# An antibody Fv against a Thauera monooxygenase

The binder covers a largely helical surface of a monooxygenase from an unclassified Thauera, where acidic side chains lie among hydrophobic ones, bordered by strands and loops.

Target sequence, possibly a single domain: MSTVFIALQTNEETRPIIEAILQDNPTAVVDEQPAMVKINAERELVVRRETIEEITGSEYDLQSLQVNLITMSGNLDQTDDEIRLFWKA

Starting antibody: VH: QVQLQQSGAELVKPGASVKLSCTPSGFTNRVYYIQWVKQRPEQGLEWIGRIFLLADYTKYDPKFQGKATITADTSSNTAYLQLSSLTSEDTAVYYCASQDRQAGSPQAMDYWGQGTTVTVSS VL: DIEMTQSPSSLGVSVGEKVTMSCKSSQNLFSKSSKKNMLAWYQQKPGQSPKLLIYWASTRHSGVPDRFTGTGSGTDFTLTISSVKAEDLAVYYCQQYPGGFSTFGAGTKLELK

Modelled complex:
Amino acid sequence: MSTVFIALQTNEETRPIIEAILQDNPTAVVDEQPAMVKINAERELVVRRETIEEITGSEYDLQSLQVNLITMSGNLDQTDDEIRLFWKA
Amino acid sequence: QVQLQQSGAELVKPGASVKLSCTPSGFTNRVYYIQWVKQRPEQGLEWIGRIFLLADYTKYDPKFQGKATITADTSSNTAYLQLSSLTSEDTAVYYCASQDRQAGSPQAMDYWGQGTTVTVSS
Amino acid sequence: DIEMTQSPSSLGVSVGEKVTMSCKSSQNLFSKSSKKNMLAWYQQKPGQSPKLLIYWASTRHSGVPDRFTGTGSGTDFTLTISSVKAEDLAVYYCQQYPGGFSTFGAGTKLELK
């Protein structure tokens, strides 16, 4: 098993974030529920501040993601510029 | 067969509004985006904007802010393009387009509608 | 805003000739996460909707003949038709699609001499 995932509440703040994650993880598979989106990727999933900012046109603090985060899996490597979820080979 | 079916031609007066539709059919994969492109007579393609259907999130070229409004009906994935305060500059063919998520990730437009002609005349 | 510059604006050719056209972007189109250049090429014949030819700068879309080749990276991209057929007479557009919104080039019109 090498799937990683991130699950976010669906609201006005997360709509562009969900799009950014799919742009940065083009092979990701989405599971959606009425108020939640779960994004699944093989081995690695990346969330990039730069992509979010380009889509919204506004500065974004990547740590703010925690406000709408439901759950995630994998090892976590986080910088100011990106969050990376992954499993070691 | 994947198709994007667009609404019929529109003849409208300056100052009015028009709402165009684009309905996907025959998709075997999830439709994530509907994008809109303008082409004035004998001119090039201009990207208007797109809707990300999963999250109902829209993005526009700055040139179309305030002119164009993109919406969608999530039950059918029908996208709409509303154009307001029409002028002769809005006379064009309007295409909708979408991408095949399974063939790759980018918002390259591998499926195009037939186009809807909007004519603005006094 | 990303500007896309295509050249030449128009090009006269004979059937069987090799044709090269250029697309230049004001910004680097390489995506680090996908390791691809986010550039597409479209063909539009008179009275028809555009058709996708190339995505990721160099990947042919399904059903596109081998005579169409996309090359380039970063800011400089080229579409080559190795041996032009009469059915290739069209306007060719490049498009960038990374980030928030997209931009087309002004097009290169391919005509018979």
């Amino acid at each position: 098993m090498s799937t990683v995932f991130i699950a976010l509440q669906t609201n006005e703040e997360t709509r562009p974030i969900i799009e950014a994650i799919l742009q940065d993880n083009p092979t990701a598979v989405v599971d959606e529920q009425p108020a939640m989106v779960k994004i699944n990727a093989e081995r690695e999933l990346v969330v990039r501040r730069e992509t979010i900012e380009e889509i919204t046109g506004s500065e974004y603090d990547l740590q703010s993601l925690q406000v709408n985060l439901i759950t995630m899996s994998g090892n976590l490597d986080q910088t100011d510029d990106e969050i990376r979820l992954f499993w070691k080979a | 067969q994947v198709q994007l079916q667009q609404s019929g031609a529109e003849l409208v007066k300056p100052g009015a509004s028009v709402k165009l539709s684009c309905t996907p059919s025959g998709f075997t994969n999830r439709v994530y985006y509907i994008q809109w492109v303008k082409q004035r007579p004998e001119q090039g393609l201009e990207w208007i904007g797109r809707i990300f259907l999963l999250a109902d999130y829209t993005k526009y070229d700055p040139k179309f802010q305030g002119k164009a409004t993109i919406t969608a009906d999530t039950s059918s994935n029908t996208a709409y393009l509303q154009l307001s305060s029409l002028t002769s500059e809005d006379t064009a063919v309007y295409y909708c387009a979408s991408q095949d998520r399974q063939a790759g990730s980018p918002q390259a437009m591998d499926y195009w509608g037939q186009g809807t002609t909007v004519t603005v005349s006094s | 805003d990303i500007e896309m510059t295509q050249s030449p604006s128009s090009l006269g050719v004979s059937v069987g000739e090799k044709v090269t056209m250029s697309c230049k972007s004001s910004q680097n189109l390489f995506s680090k996460s996908s390791k691809k250049n986010m550039l597409a090429w479209y063909q539009q014949k008179p009275g028809q909707s555009p058709k996708l030819l190339i995505y990721w700068a160099s990947t042919r879309h399904s059903g596109v003949p081998d005579r169409f080749t996309g090359t380039g990276s970063g800011t400089d991209f080229t579409l080559t038709i190795s041996s032009v057929k009469a059915e290739d007479l069209a306007v060719y557009y490049c498009q960038q699609y990374p980030g928030g919104f997209s931009t087309f080039g002004a097009g290169t019109k391919l005509e018979l001499k």

All structures and binding effects here are computed estimates that no experiment has tested. Numbering is sequential along each chain. Binder residues are labelled heavy or light; unlabelled residues belong to the target.

Initially, heavy Tyr33 and heavy Arg50 engage Glu19, heavy Arg30 pairs with Glu32, and heavy CDR2 supplies most of the packing. Each round modifies the working design, the best so far.

## Round 1: heavy Phe52→Tyr, light Gly99→Ile

Heavy Phe52 packs against Ile18, Glu19 and Leu22; light Gly99 grazes Gln23, Glu54 and Ile55. What does enlarging both do?

Prediction: Affinity falls sharply, and no reliable pose emerges. The hydroxyl may suit this partly hydrophobic patch poorly, or isoleucine may crowd the interface.

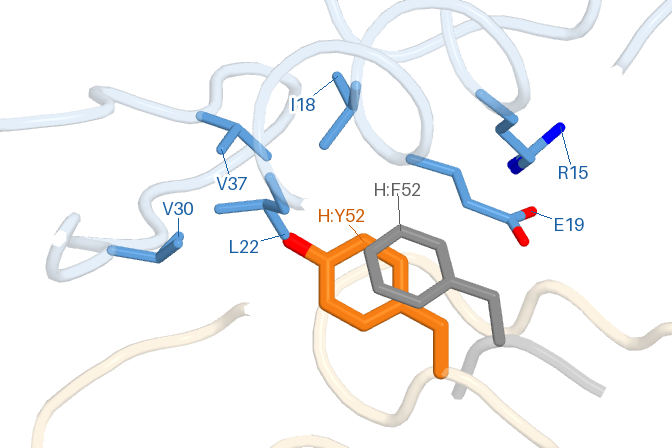
Heavy Phe52→Tyr near Ile18, Glu19 and Leu22, with the old side chain gray, the new orange and target residues blue. Each close-up shows one of several predicted models, with close polar atoms joined by dashes; the text follows the consensus of the predictions, so the two can differ.

## Round 2: heavy Leu54→Asn, heavy Ser105→Ile

Heavy Leu54 rests on Val30 and Glu32, while heavy Ser105 brushes Pro26. Does reversing their polarities matter?

Prediction: Affinity is essentially unchanged, so the working design stays. Asparagine keeps the packing and hydrogen-bonds to Glu32, suggesting this site tolerates polarity. Isoleucine finds no steady partner.

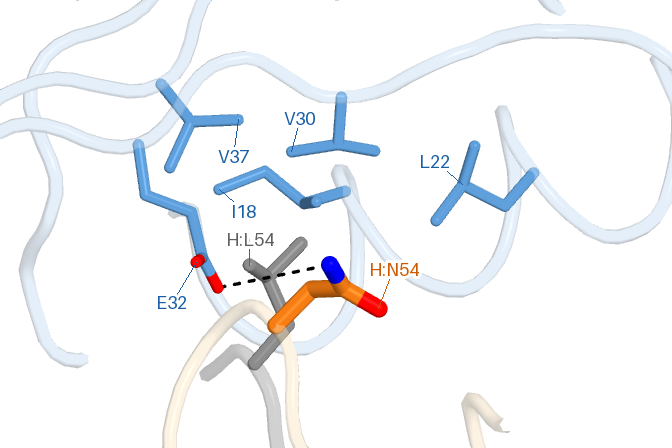
Heavy Leu54→Asn near Val30 and Glu32.

## Round 3: light Ser33→Ala, light Ser34→Lys

Light Ser33 skims Gln23, Asp24 and Arg48; light Ser34 has no lasting contact. How does the complex respond?

Prediction: The pair stabilizes the complex and is carried forward. Lysine packs against and hydrogen-bonds to Gln23 and forms a salt bridge with Glu54. Its reach and charge probably help, since alanine touches the target only faintly.

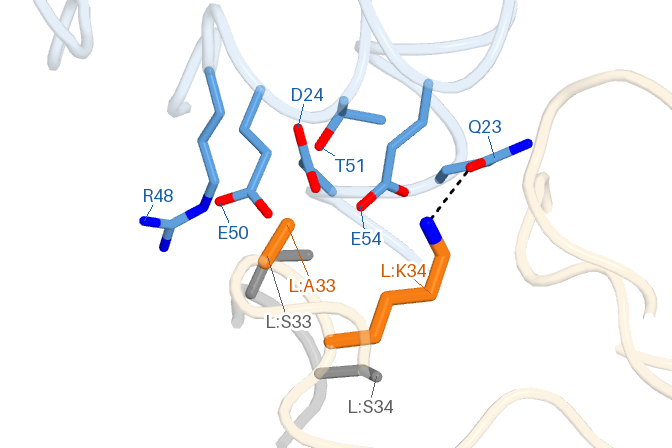
Light Ser33→Ala and Ser34→Lys near Gln23, Glu50 and Glu54, with the old binder superposed on the new pose.

## Round 4: heavy Phe52→Tyr, heavy Gly104→Gln

Heavy Phe52 spans Ile18, Glu19 and Leu22; heavy Gly104 grazes Leu22 and Gln23. How does tyrosine fare with this partner?

Prediction: Affinity falls. The pose shifts, tyrosine keeps only Glu19, and heavy Tyr33 loses Glu19 and Gln23. Glutamine merely brushes Asp24. Either substitution could be dislodging the central contacts.

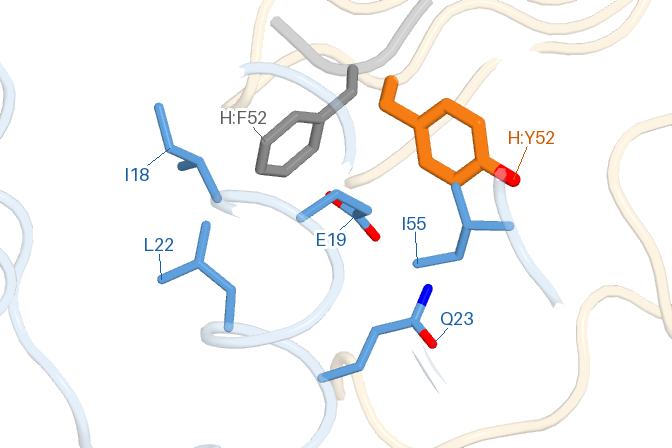
Heavy Phe52→Tyr near Ile18, Glu19 and Leu22.

## Round 5: heavy Arg50→Pro, heavy Phe52→Pro

Heavy Arg50 forms a salt bridge with Glu19, which heavy Phe52 also covers. What follows from two prolines?

Prediction: They greatly destabilize the complex, leaving its pose uncertain. Losing both charge and aromatic surface probably hurts, and proline may distort the backbone.

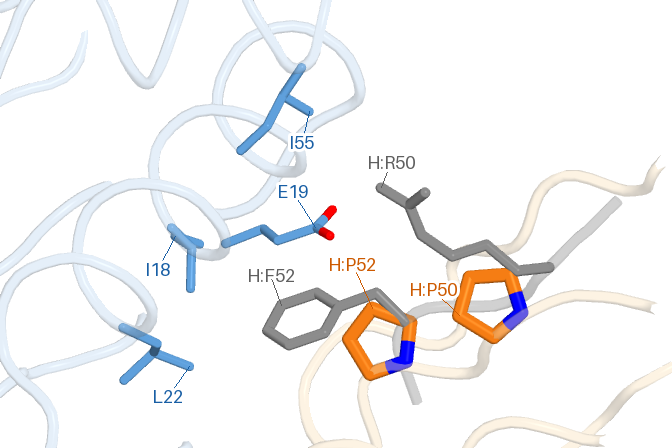
Heavy Arg50→Pro and Phe52→Pro near Ile18, Glu19 and Leu22.

## Round 6: heavy Leu54→Arg, heavy Ala55→Val

Heavy Leu54 now touches Val30 and Val37. Heavy Ala55 packs on Arg15 and Ile18, with a backbone hydrogen bond to Arg15. What do larger side chains bring?

Prediction: Affinity rises, and both substitutions enter the working design. Arginine packs on Val30 and forms a salt bridge with Glu32. Valine keeps alanine's contacts, perhaps filling the space better. Either could account for the gain.

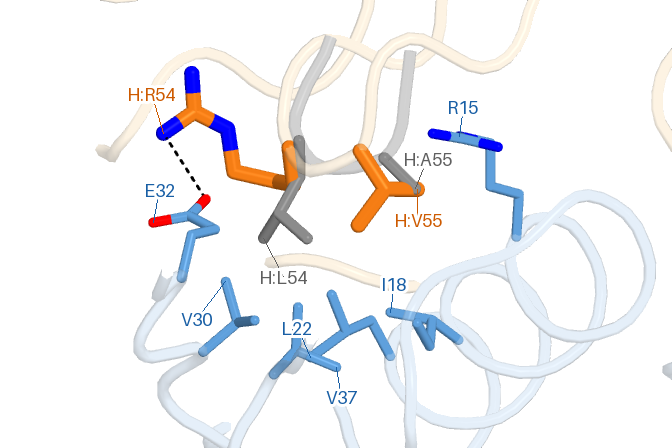
Heavy Leu54→Arg and Ala55→Val near Arg15, Ile18, Val30 and Glu32.

## Round 7: heavy Phe52→Asn, heavy Gln107→Thr

Heavy Phe52 lies against Glu19 and Leu22; heavy Gln107 just reaches Gln23. How do smaller polar residues compare?

Prediction: Affinity drops steeply, with no dependable pose. The missing ring is the likelier cause, given how little the glutamine touched.

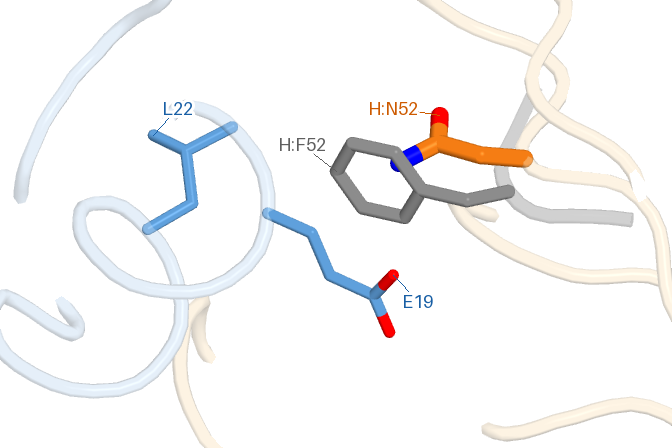
Heavy Phe52→Asn near Glu19 and Leu22, with the variant superposed on the earlier pose.

## Round 8: heavy Arg54→Tyr, heavy Tyr57→Met

Heavy Arg54 engages Val30 and Glu32, and heavy Tyr57 covers Arg15 and Pro16. What happens when one position gains a ring and the other loses one?

Prediction: The complex is strongly destabilized. The new tyrosine packs on Leu22 and Val30 but gives up Glu32. Methionine retains Arg15 and Pro16 and adds Glu19, though a flexible chain may cover them less well than a ring.

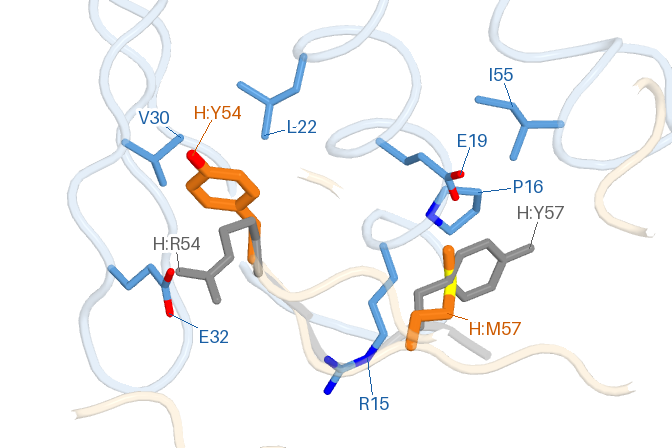
Heavy Arg54→Tyr and Tyr57→Met near Arg15, Pro16, Val30 and Glu32.

## Round 9: heavy Arg54→Leu, light Pro98→Leu

Heavy Arg54 still pairs with Glu32, whereas light Pro98 has no steady partner. What do two leucines do?

Prediction: Affinity rises, making this the working design. Heavy Leu54 packs on Val30 and Glu32, light Leu98 reaches Glu54, heavy Tyr32 meets Leu22, and heavy Phe52 regains Ile18. Broader packing apparently outweighs the lost salt bridge.

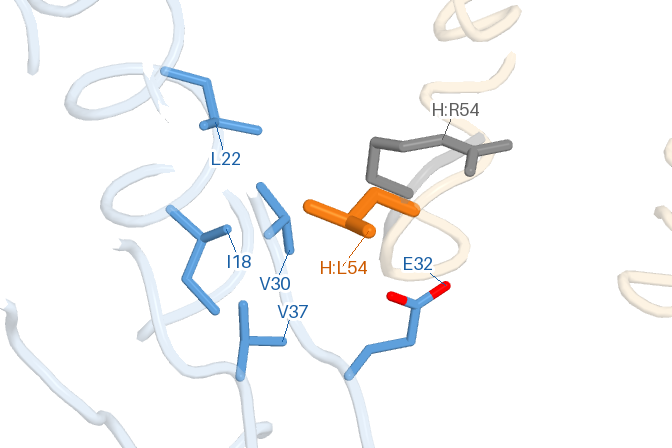
Heavy Arg54→Leu near Val30 and Glu32.

## Round 10: heavy Val55→Asp, light Ser31→Arg

Heavy Val55 nestles against Thr10, Arg15 and Ile18; light Ser31 hydrogen-bonds to Glu54. What is the effect of complementary charges?

Prediction: Affinity falls markedly. Aspartate pairs with Arg15 and arginine with Glu54, but heavy position 55 loses Thr10, Ile18 and its backbone hydrogen bond, and neighbouring packing erodes. The salt bridges probably cannot repay those losses.

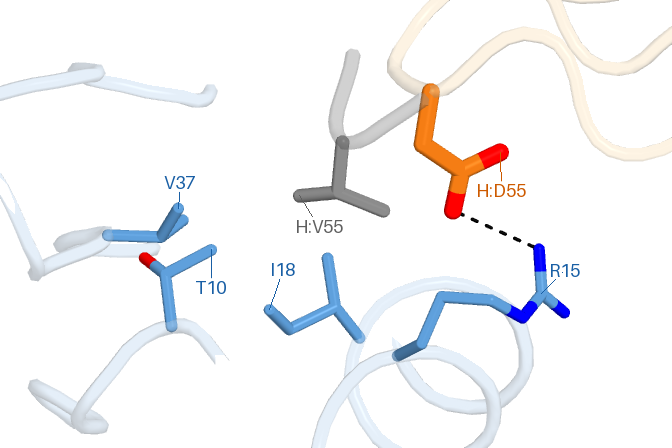
Heavy Val55→Asp near Thr10, Arg15 and Ile18.

## Round 11: heavy Tyr32→Glu, light Lys34→Leu

Heavy Tyr32 rests on Leu22. Light Lys34 packs on Gln23 and hydrogen-bonds to its backbone. How does this pair fare?

Prediction: It destabilizes the complex. Glutamate makes no steady contact, and leucine keeps the packing without the hydrogen bond. Making the binder more negative may also disfavor this acidic surface.

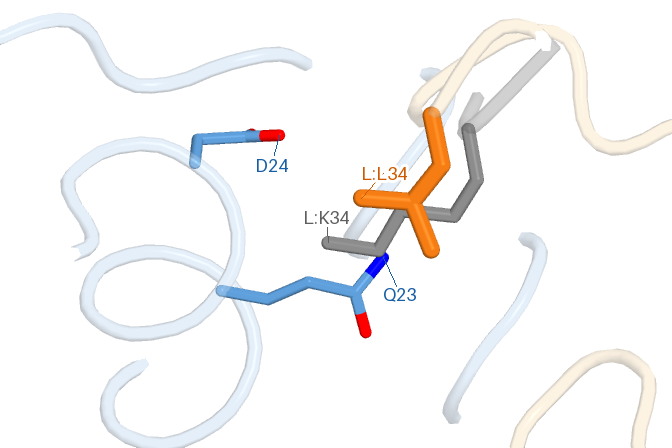
Light Lys34→Leu near Gln23 and Asp24.

## Round 12: heavy Tyr33→Asn, heavy Arg50→Thr

Heavy Tyr33 hydrogen-bonds to Glu19 and Gln23, and heavy Arg50 pairs with Glu19. What does shortening both do?

Prediction: Affinity falls a long way. The pose shifts and neither replacement holds a contact, probably because they are too short to reach Glu19.

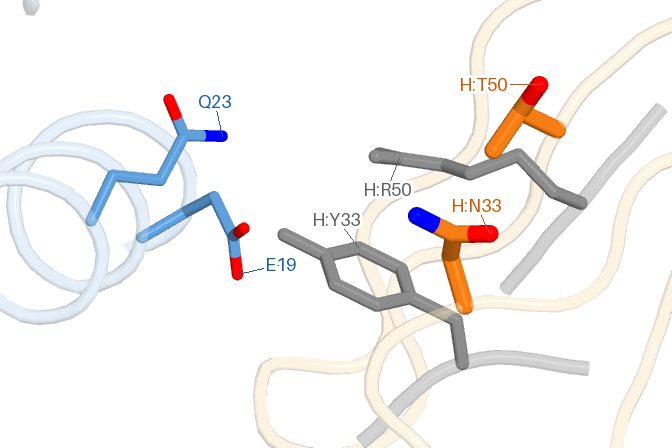
Heavy Tyr33→Asn and Arg50→Thr near Glu19 and Gln23.

## Round 13: heavy Val55→Ala, heavy Tyr57→Phe

Heavy Val55 touches Thr10, Arg15 and Ile18; heavy Tyr57 covers Arg15 and Pro16. Does trimming them matter?

Prediction: The complex is greatly destabilized. Alanine loses Thr10, while phenylalanine keeps tyrosine's packing and adds Ile55. These modest changes do not explain so large a drop.

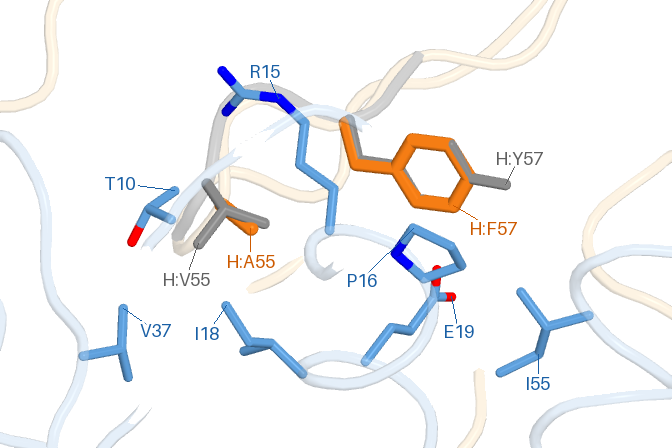
Heavy Val55→Ala and Tyr57→Phe near Thr10, Arg15, Pro16 and Ile55.

## Round 14: heavy Gly104→Gln, light Ser31→His

Heavy Gly104 skims Leu22, Gln23 and Pro26, and light Ser31 bonds to Glu54. What comes of larger polar residues?

Prediction: Affinity drops sharply. Histidine keeps the bond, and glutamine packs on Leu22 and Pro26, bonding to the latter's backbone. However, heavy Tyr32, Tyr33 and Phe52 each lose a contact, suggesting the added bulk displaces them.

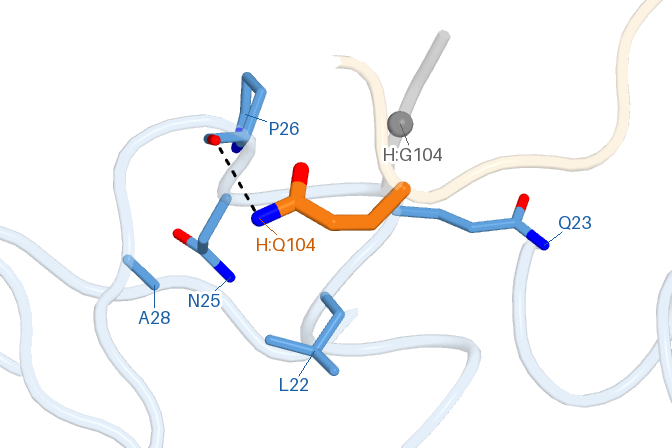
Heavy Gly104→Gln near Leu22, Gln23 and Pro26.

## Round 15: heavy Phe52→Tyr, light Ala33→His

Heavy Phe52 covers Ile18, Glu19 and Leu22; light Ala33 now packs on Glu50 and Thr51. How does this combination behave?

Prediction: It severely destabilizes the complex, and no trustworthy pose is found. Histidine may crowd its site, but tyrosine has now accompanied losses with three different partners, casting suspicion on its hydroxyl.

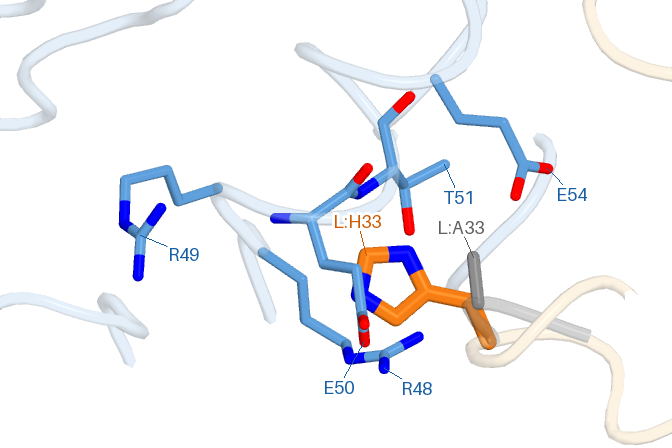
Light Ala33→His near Glu50 and Thr51, with the variant superposed on the earlier pose.

## Round 16: heavy Ala103→Leu, heavy Gln107→Gly

Heavy Ala103 touches Leu22, and heavy Gln107 grazes Glu19 and Gln23. What does redistributing their bulk do?

Prediction: Affinity holds about level, and the working design stays. Neither replacement keeps a contact, but heavy Arg101 bonds to the backbones of Asn25 and Pro26, perhaps compensating.

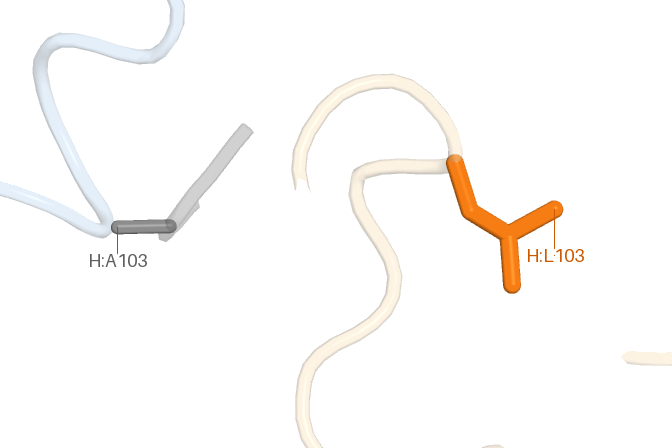
Heavy Ala103→Leu, with the old binder superposed on the new pose and no target residue close enough to show.

## The final design

The best design comes from round 9 and carries heavy Ala55→Val with light Ser33→Ala, Ser34→Lys and Pro98→Leu. Its predicted affinity is far above the starting antibody's, and its interface is confidently modelled.

Final sequence: VH: QVQLQQSGAELVKPGASVKLSCTPSGFTNRVYYIQWVKQRPEQGLEWIGRIFLLVDYTKYDPKFQGKATITADTSSNTAYLQLSSLTSEDTAVYYCASQDRQAGSPQAMDYWGQGTTVTVSS VL: DIEMTQSPSSLGVSVGEKVTMSCKSSQNLFSKAKKKNMLAWYQQKPGQSPKLLIYWASTRHSGVPDRFTGTGSGTDFTLTISSVKAEDLAVYYCQQYLGGFSTFGAGTKLELK

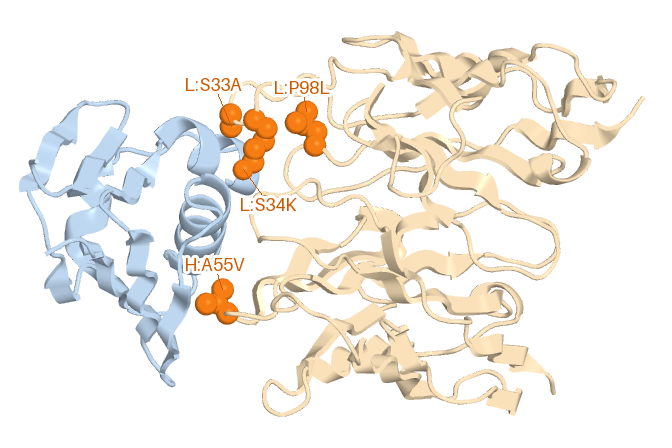
The final complex, with the target pale blue, the binder pale orange and side chains differing from the start as orange spheres.

## What this target wants

The predictions favor long polar partners for Glu19, supplied by heavy Tyr33 and Arg50, beside a nonpolar ring at heavy 52 over Ile18 and Leu22. They favor compact, hydrophobic valine at heavy 55 and tyrosine at heavy 57 around Arg15. Heavy 54 accommodates leucine, asparagine or arginine, while heavy Arg30 pairs with Glu32.

On the light chain, they favor small residues at 31 and 33, lysine at 34 against Gln23, and leucine at 98 against Glu54.

They argue against replacing heavy Phe52, enlarging heavy Gly104, stripping away Glu19's partners or trading central packing for salt bridges. Because substitutions come in pairs, each preference remains an inference.